Interviewer: This site on Paraliobacillus thioredoxin mixes greasy side chains with polar and charged ones. How can an antibody cover the first kind while giving partners to the second? We start from an Fv.

The target sequence: MVPIVKDNLPVADELGAMTFIHSPFCGTCHLARQILVKIEEEAGKNLFNEMNAALFPAFMQNKKIESVPCLFTISMNGEEQRIYSFEKMAQLSSALTHNG

The starting design: VH: DVQLQESGPSLVKPSQTLSLTCSVTGDSITSNSWSWIRKFPGNRLEYMGYVYSSGETDYNPSLKSRISITRDTSKNQYYLDLNSVTTEDTATYYCANVGLDYWGQGTLVTVSA VL: DIVLTQSPATLSVTPGNSVSLSCRASQSKNSKLHWYQQKSHESPRLLIKAATTLVSGIPSRFSGSGSGTDFTLSINSVETEDFGMYFCQQTNFLWTTFGGGTKLEIK

Backbone model:
Amino acid sequence: MVPIVKDNLPVADELGAMTFIHSPFCGTCHLARQILVKIEEEAGKNLFNEMNAALFPAFMQNKKIESVPCLFTISMNGEEQRIYSFEKMAQLSSALTHNG
Amino acid sequence: DVQLQESGPSLVKPSQTLSLTCSVTGDSITSNSWSWIRKFPGNRLEYMGYVYSSGETDYNPSLKSRISITRDTSKNQYYLDLNSVTTEDTATYYCANVGLDYWGQGTLVTVSA
Amino acid sequence: DIVLTQSPATLSVTPGNSVSLSCRASQSKNSKLHWYQQKSHESPRLLIKAATTLVSGIPSRFSGSGSGTDFTLSINSVETEDFGMYFCQQTNFLWTTFGGGTKLEIK
């Protein structure tokens, strides 16, 4: 995953961006990370950004992130989606491991 | 099992830097996130800050630019530096994981002339 | 941020009696509440996580209840080993804070 830091924060707002939002204060975020890392391994490339919510409170508020772990996505049409379910995160593997 | 142990001086003079080491065994320092907490003589606990598994840090605003938390992955240790101490920094200092389910034994640091 | 107010500050009890310790949060949104015990010269020990979940290895005489802003730690039939400090702690995905503590002491 590609880390989001202060200098590259706009990357998380780009069309097509998929950002794993996590926190050091989150007890289940390691499980979500395992799911997403497995998807990247199967795809053979980086697919996701990763963001520490605790360092970006304005982003959390502006994007209305209600809990972590969260996979925040922006479609190529600018549609925003917030995925909190491990099942939905795992279901991305078939869509994202396709070369495309 | 994860074990944490604080080490460092028990006495520090005002205006000096308080420097503590936490030695971690049973886990890699980069596989988890680590914090420093202190307990004042009146039993008040203060969460001082953390180093995330990525290496990123964040600190309690009350400590502002006086605090630094760093780590050495080759020694499996992380560190607290608290600059310009006063007698108000006298406390028992604990290292812990960010989830606060593994704690060191604590070390009393007295700031006195 | 979230302020945790614990009451009473000191609670005196005869062993064998039951007690309840209170923790009130200034906000309830997006946070989880945990309870810790700290005996003299020891590090804090996690007793209850997420308000109600008893940690493995903790005696069943400890229980947690409450939701929203009002939380209670209950100890049924206090034993001599239970005396010490009790702290509530909240965490959200941005930061963590502690309550001021309740000292449980022998009457």

Designer: The structures and binding outcomes here are all computed, with no affinity measurements behind them. Numbering runs sequentially along each chain. Antibody residues carry VH or VL, and all others belong to the target. At the start, both chains gather around Phe25 in a target loop.

Interviewer: What happens with glutamine in place of VH Glu56, which rests against Leu55?

Designer: Computed binding goes up, and the substitution stays. Glutamine keeps that contact and adds a hydrogen bond to Asn52. A neutral amide, able to both donate and accept, probably suits this partly greasy spot better than a charge.

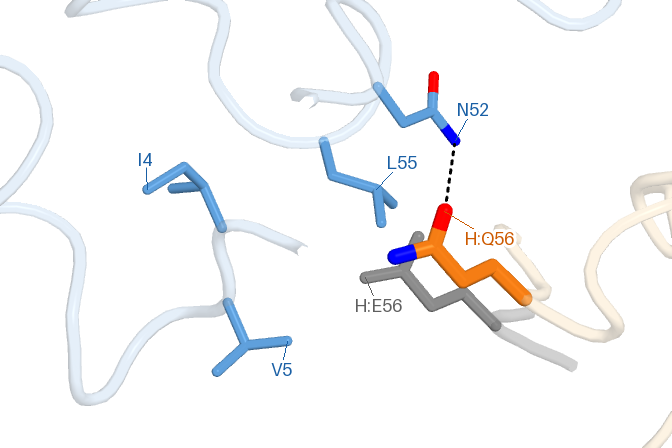
Glutamine in place of VH Glu56 near Asn52 and Leu55, with the old side chain gray, the new one orange and target residues blue. These views use one predicted model apiece and draw its polar contacts as dashes; a bond that most other predictions lack is treated as absent in the text.

Interviewer: Take aspartate in place of VL Asn92 and glutamate in place of VL Trp95. The asparagine grazes Phe25, and the tryptophan packs against it.

Designer: This variant scores far below the best design so far and is dropped. No reliable bound arrangement emerges. Trading an aromatic partner for negative charges beside Phe25 is plausibly costly, though neither substitution can be blamed individually.

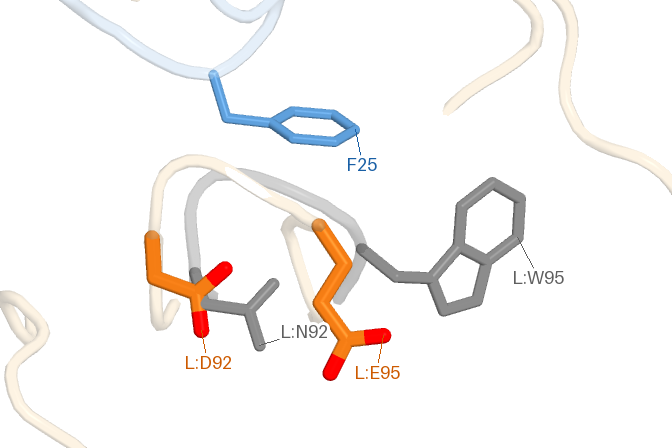
Aspartate in place of VL Asn92 and glutamate in place of VL Trp95, with Phe25.

Interviewer: And tyrosine in place of VH Ser53, which has no steady contact, with phenylalanine in place of VL Leu94, which touches Pro57?

Designer: The pair is predicted to be beneficial, and both carry forward. The tyrosine lies against His22 and Arg33 and hydrogen-bonds to Arg33 and Glu50. The phenylalanine covers Ala53, Ala54, Pro57 and Met60, while VL Phe93 leaves Ala53. Either ring could account for the gain.

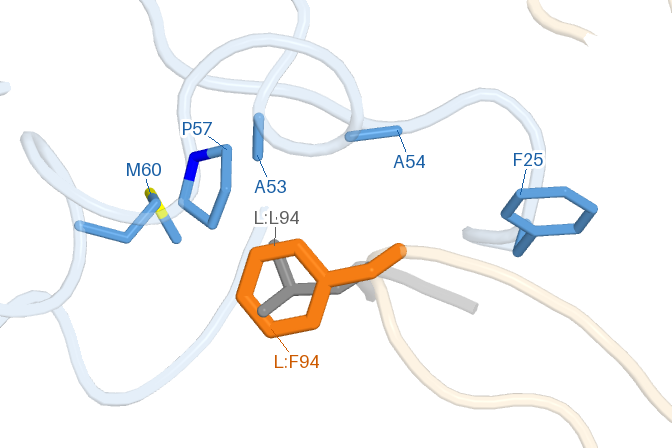
Phenylalanine in place of VL Leu94, with Ala53, Ala54, Pro57 and Met60.

Interviewer: VL Phe93 packs against Ser67 and Val68, and its backbone hydrogen-bonds to Ser23. What about isoleucine in its place?

Designer: That scores above the best design so far and replaces it. Isoleucine keeps those interactions and also reaches Ala53 and Met60, although VL Thr91 slips off Phe25. A compact, branched side chain seems to fit better here.

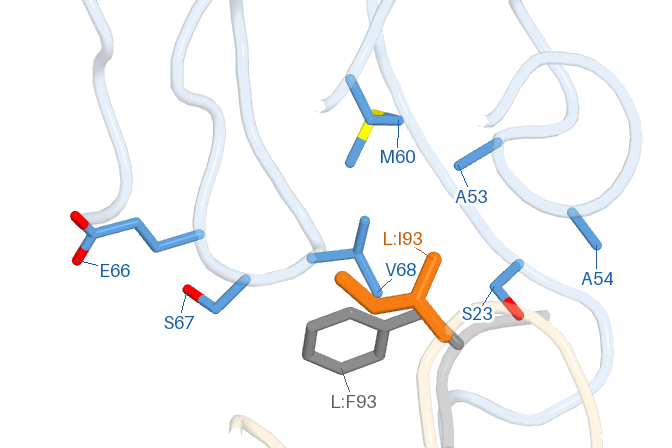
Isoleucine in place of VL Phe93, with Ser23, Ala53, Met60, Ser67 and Val68.

Interviewer: What about isoleucine in place of VL Phe94, the ring covering Ala53, Ala54, Pro57 and Met60?

Designer: Computed binding goes down sharply, so phenylalanine stays. Isoleucine only brushes Phe25, Ala54 and Pro57. VL Thr91 regains Phe25, but VL Ile93 loses Ala53 and Ser67. This helical patch apparently needs more reach than isoleucine offers.

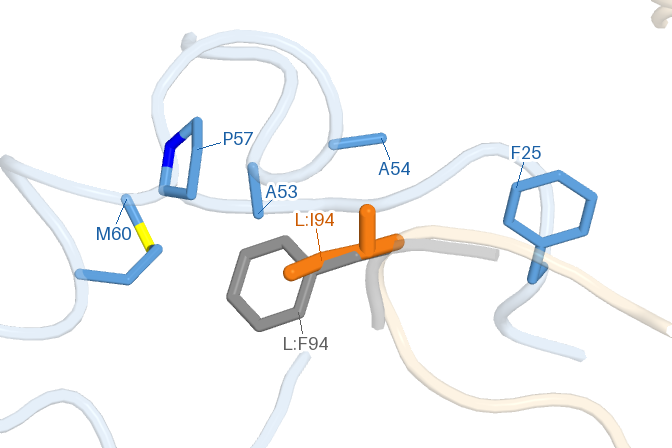
Isoleucine in place of VL Phe94, with Ala53, Ala54, Pro57 and Met60.

Interviewer: Consider histidine in place of VH Tyr50, which packs against Pro24 and Phe25, plus glutamine in place of VL Asn92, which skims Ser23 and Phe25.

Designer: Together they are predicted to be strongly deleterious, and neither is kept. The complex cannot be modelled with confidence. The smaller, more polar histidine may cover the loop poorly, but the glutamine could also contribute.

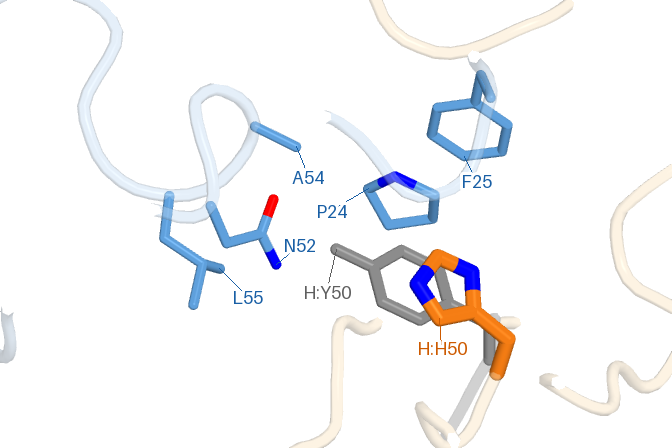
Histidine in place of VH Tyr50, laid onto the earlier design's pose, with Pro24, Phe25 and Asn52.

Interviewer: Suppose the only change is phenylalanine in place of VH Tyr50, against that same Pro24 and Phe25?

Designer: It scores far below the tyrosine version, again without a trustworthy placement, and is discarded. Only the hydroxyl is missing, so it appears to matter, although the packing contacts do not explain why.

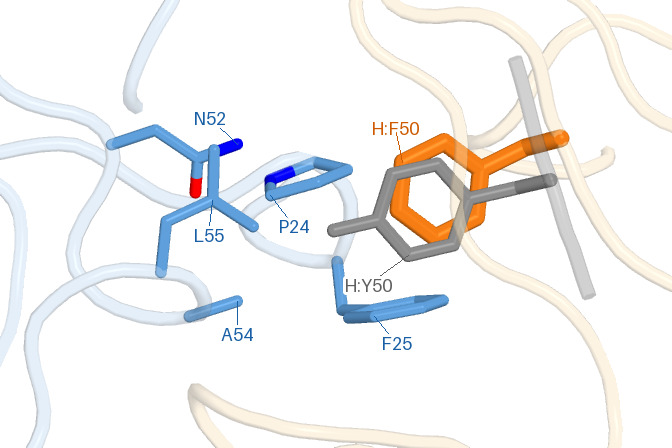
Phenylalanine in place of VH Tyr50, with Pro24, Phe25 and Asn52.

Interviewer: How about isoleucine in place of VH Tyr50 and threonine in place of VH Val98? Both original residues touch Pro24 and Phe25.

Designer: Computed binding goes down steeply, leaving no dependable pose, so both revert. Isoleucine lacks the ring and hydroxyl, while threonine brings polarity to a greasy contact. The loss of tyrosine may suffice, so threonine's own effect is unknown.

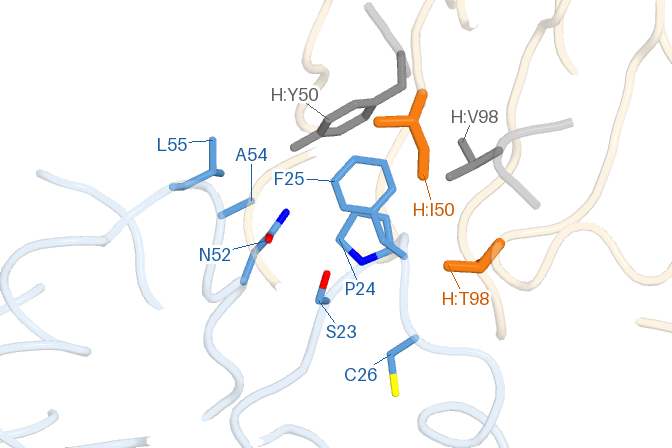
Isoleucine in place of VH Tyr50 and threonine in place of VH Val98, with Pro24 and Phe25.

Interviewer: What of tryptophan in place of VH Tyr53, with leucine in place of VL Asn30? In this comparison the tyrosine only grazes His22, Arg33 and Glu50, and the asparagine hydrogen-bonds to the backbone of Glu66.

Designer: The variant is predicted to be deleterious and is set aside. Tryptophan packs against those same residues, but leucine finds no steady contact. The lost hydrogen bond might outweigh the added packing, or the larger ring might itself fit badly.

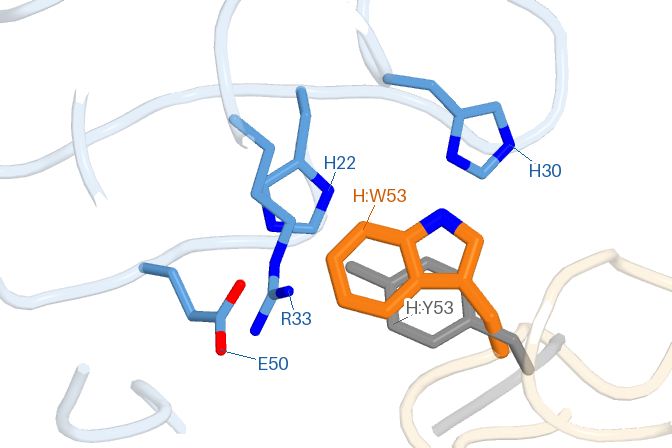
Tryptophan in place of VH Tyr53, with His22, Arg33 and Glu50.

Interviewer: Neither VH Ser33 nor VH Gly99 touches the target steadily. What happens with aspartate in place of the serine and leucine in place of the glycine?

Designer: Computed binding goes up, and both join the best design so far. Aspartate hydrogen-bonds to His30, and leucine settles against Phe25. Each seems to give a target side chain a suitable partner, though their shares cannot be separated.

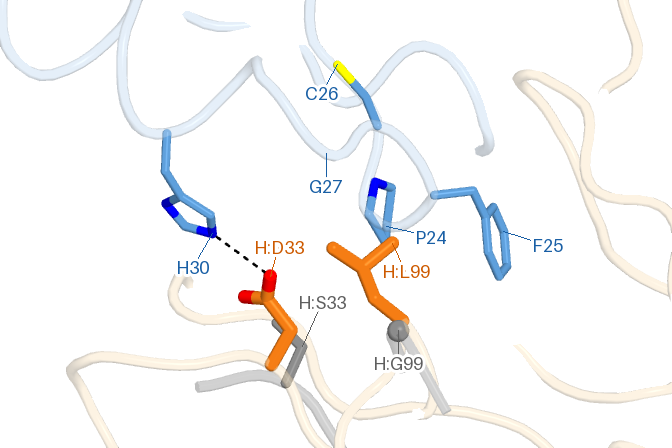
Aspartate in place of VH Ser33 and leucine in place of VH Gly99, with Phe25 and His30.

Interviewer: VH Tyr52 packs against His22, Ser23, Pro24 and Asn52, and hydrogen-bonds to His22 and the Ser23 backbone. How does aspartate fare in its place?

Designer: It scores above the tyrosine version and is retained. Aspartate itself just hydrogen-bonds to the target's Asn52, but VH Asp33 now packs against Pro24, and VH Tyr53 hydrogen-bonds to His22. Removing the bulky ring may let these neighbors settle in.

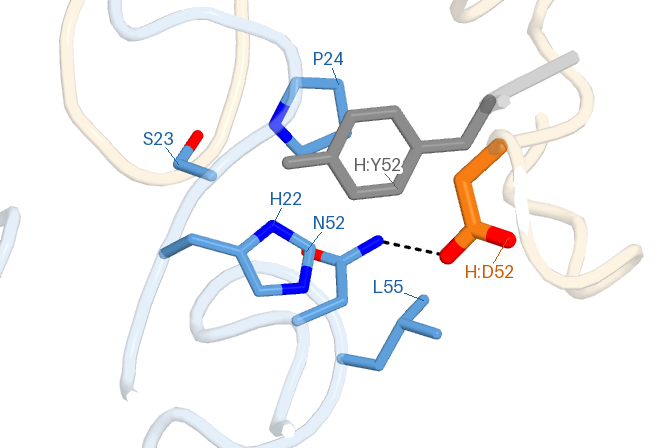
Aspartate in place of VH Tyr52, with His22, Ser23, Pro24 and Asn52.

Interviewer: And isoleucine in place of VH Thr57, which is in faint contact with Leu55?

Designer: That is predicted to be neutral, so threonine remains. The contact stays faint, and VL Thr91 loses its packing against Phe25. The extra hydrophobic surface probably has little to cover.

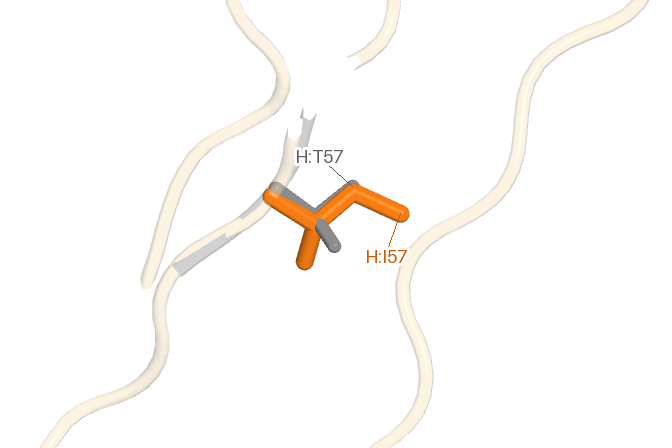
Isoleucine in place of VH Thr57, with no target residue close enough to draw.

Interviewer: What about phenylalanine in place of VH Asp33, which now sits against Pro24?

Designer: Computed binding goes down, and aspartate stays. The ring packs against His22 and Pro24, but VH Tyr53 loses its hydrogen bonds to His22, Arg33 and Glu50. Bulk here likely disturbs the polar surroundings.

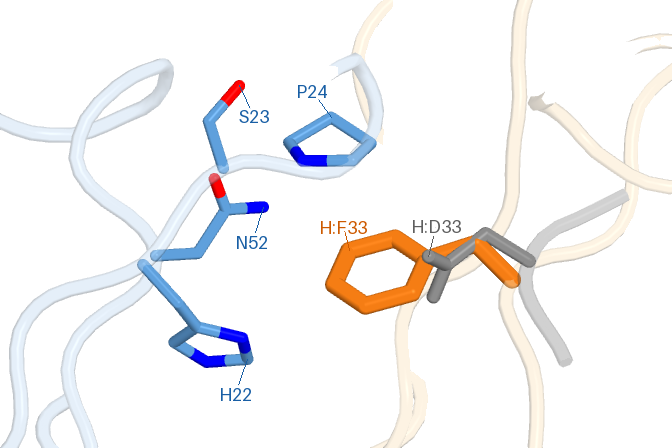
Phenylalanine in place of VH Asp33, with His22 and Pro24.

Interviewer: Take asparagine in place of VH Tyr53, which both packs against and hydrogen-bonds to His22, Arg33 and Glu50.

Designer: Computed binding is about unchanged, and tyrosine is kept. Asparagine holds only the bond to Glu50, while VL Thr91 loses Phe25 and VL Phe94 loses Met60. The contacts do not explain the tie, but it suggests that the ring is dispensable, and that its hydrogen bonds may not be the whole story behind the phenylalanine at VH 33.

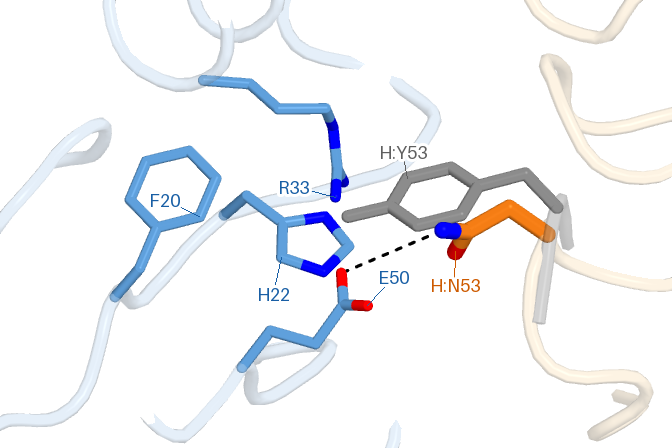
Asparagine in place of VH Tyr53, with His22, Arg33 and Glu50.

Interviewer: How does serine do in place of VH Thr57, at the fringe of Leu55?

Designer: It scores about level with the best design so far and is not adopted. Serine also just brushes Leu55, and VL Thr91 again leaves Phe25. The position seems too peripheral for size to matter much.

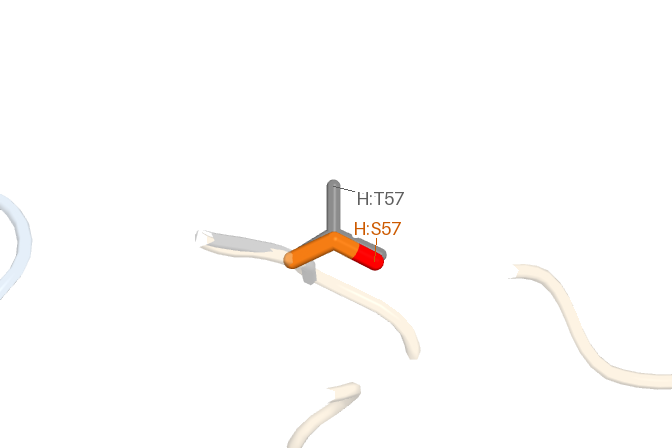
Serine in place of VH Thr57, with no target residue near enough to show.

Interviewer: And tyrosine in place of VL Thr96, which packs against Phe25?

Designer: The substitution is predicted to be deleterious, so threonine stays. Tyrosine still touches Phe25, but VL Trp95 loses that contact and VL Ile93 loses Ser67. The ring probably crowds a space that is already filled.

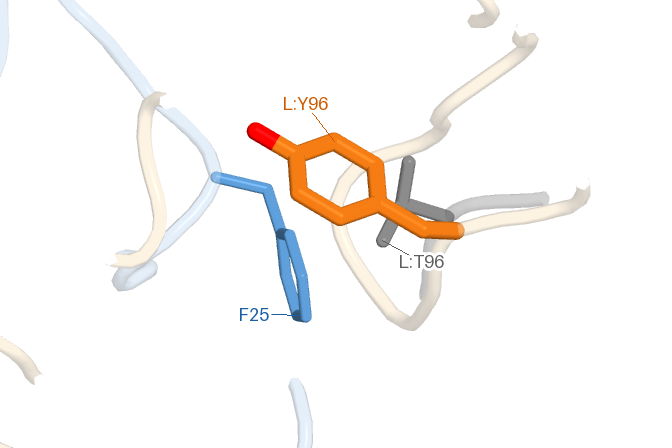
Tyrosine in place of VL Thr96, with Phe25.

Interviewer: Which design comes out best overall?

Designer: The one carrying VH Asp33, Asp52, Tyr53, Gln56 and Leu99 with VL Ile93 and Phe94. Its computed binding is far above the starting design's, and its interface is modelled with confidence.

Its sequence: VH: DVQLQESGPSLVKPSQTLSLTCSVTGDSITSNDWSWIRKFPGNRLEYMGYVDYSGQTDYNPSLKSRISITRDTSKNQYYLDLNSVTTEDTATYYCANVLLDYWGQGTLVTVSA VL: DIVLTQSPATLSVTPGNSVSLSCRASQSKNSKLHWYQQKSHESPRLLIKAATTLVSGIPSRFSGSGSGTDFTLSINSVETEDFGMYFCQQTNIFWTTFGGGTKLEIK

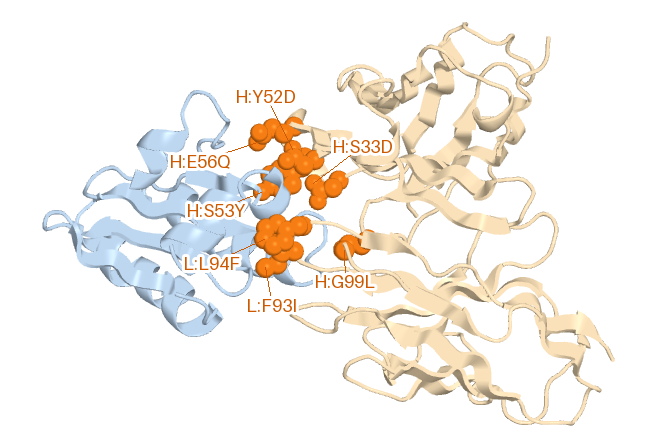
The whole final complex, with the target pale blue, the antibody pale orange and side chains that differ from the start as orange spheres.

Interviewer: So what does this target want from a binder?

Designer: The predictions favor a snug hydrophobic enclosure for Phe25, built from VH Tyr47, Tyr50, Val98 and Leu99 with VL Thr91, Trp95 and Thr96. VH 50 calls for tyrosine, which in the final model also hydrogen-bonds to Asn52, a possible reason its hydroxyl matters. The neighboring greasy patch favors a branched side chain at VL 93 and an aromatic ring at VL 94.

Along the polar rim, the predictions favor aspartates at VH 33 and 52, and tyrosine or asparagine at VH 53, facing Glu50. Glutamine suits VH 56, where it ends up against Val5 and Leu55, hydrogen-bonded to the Ile4 backbone. VH 57 offers little.

They argue against replacing VH Tyr50, putting isoleucine at VL 94, pairing negative charges beside Phe25, or adding bulky rings at VH 33, VH 52 or VL 96, where a residue's own contacts can come at its neighbors' expense.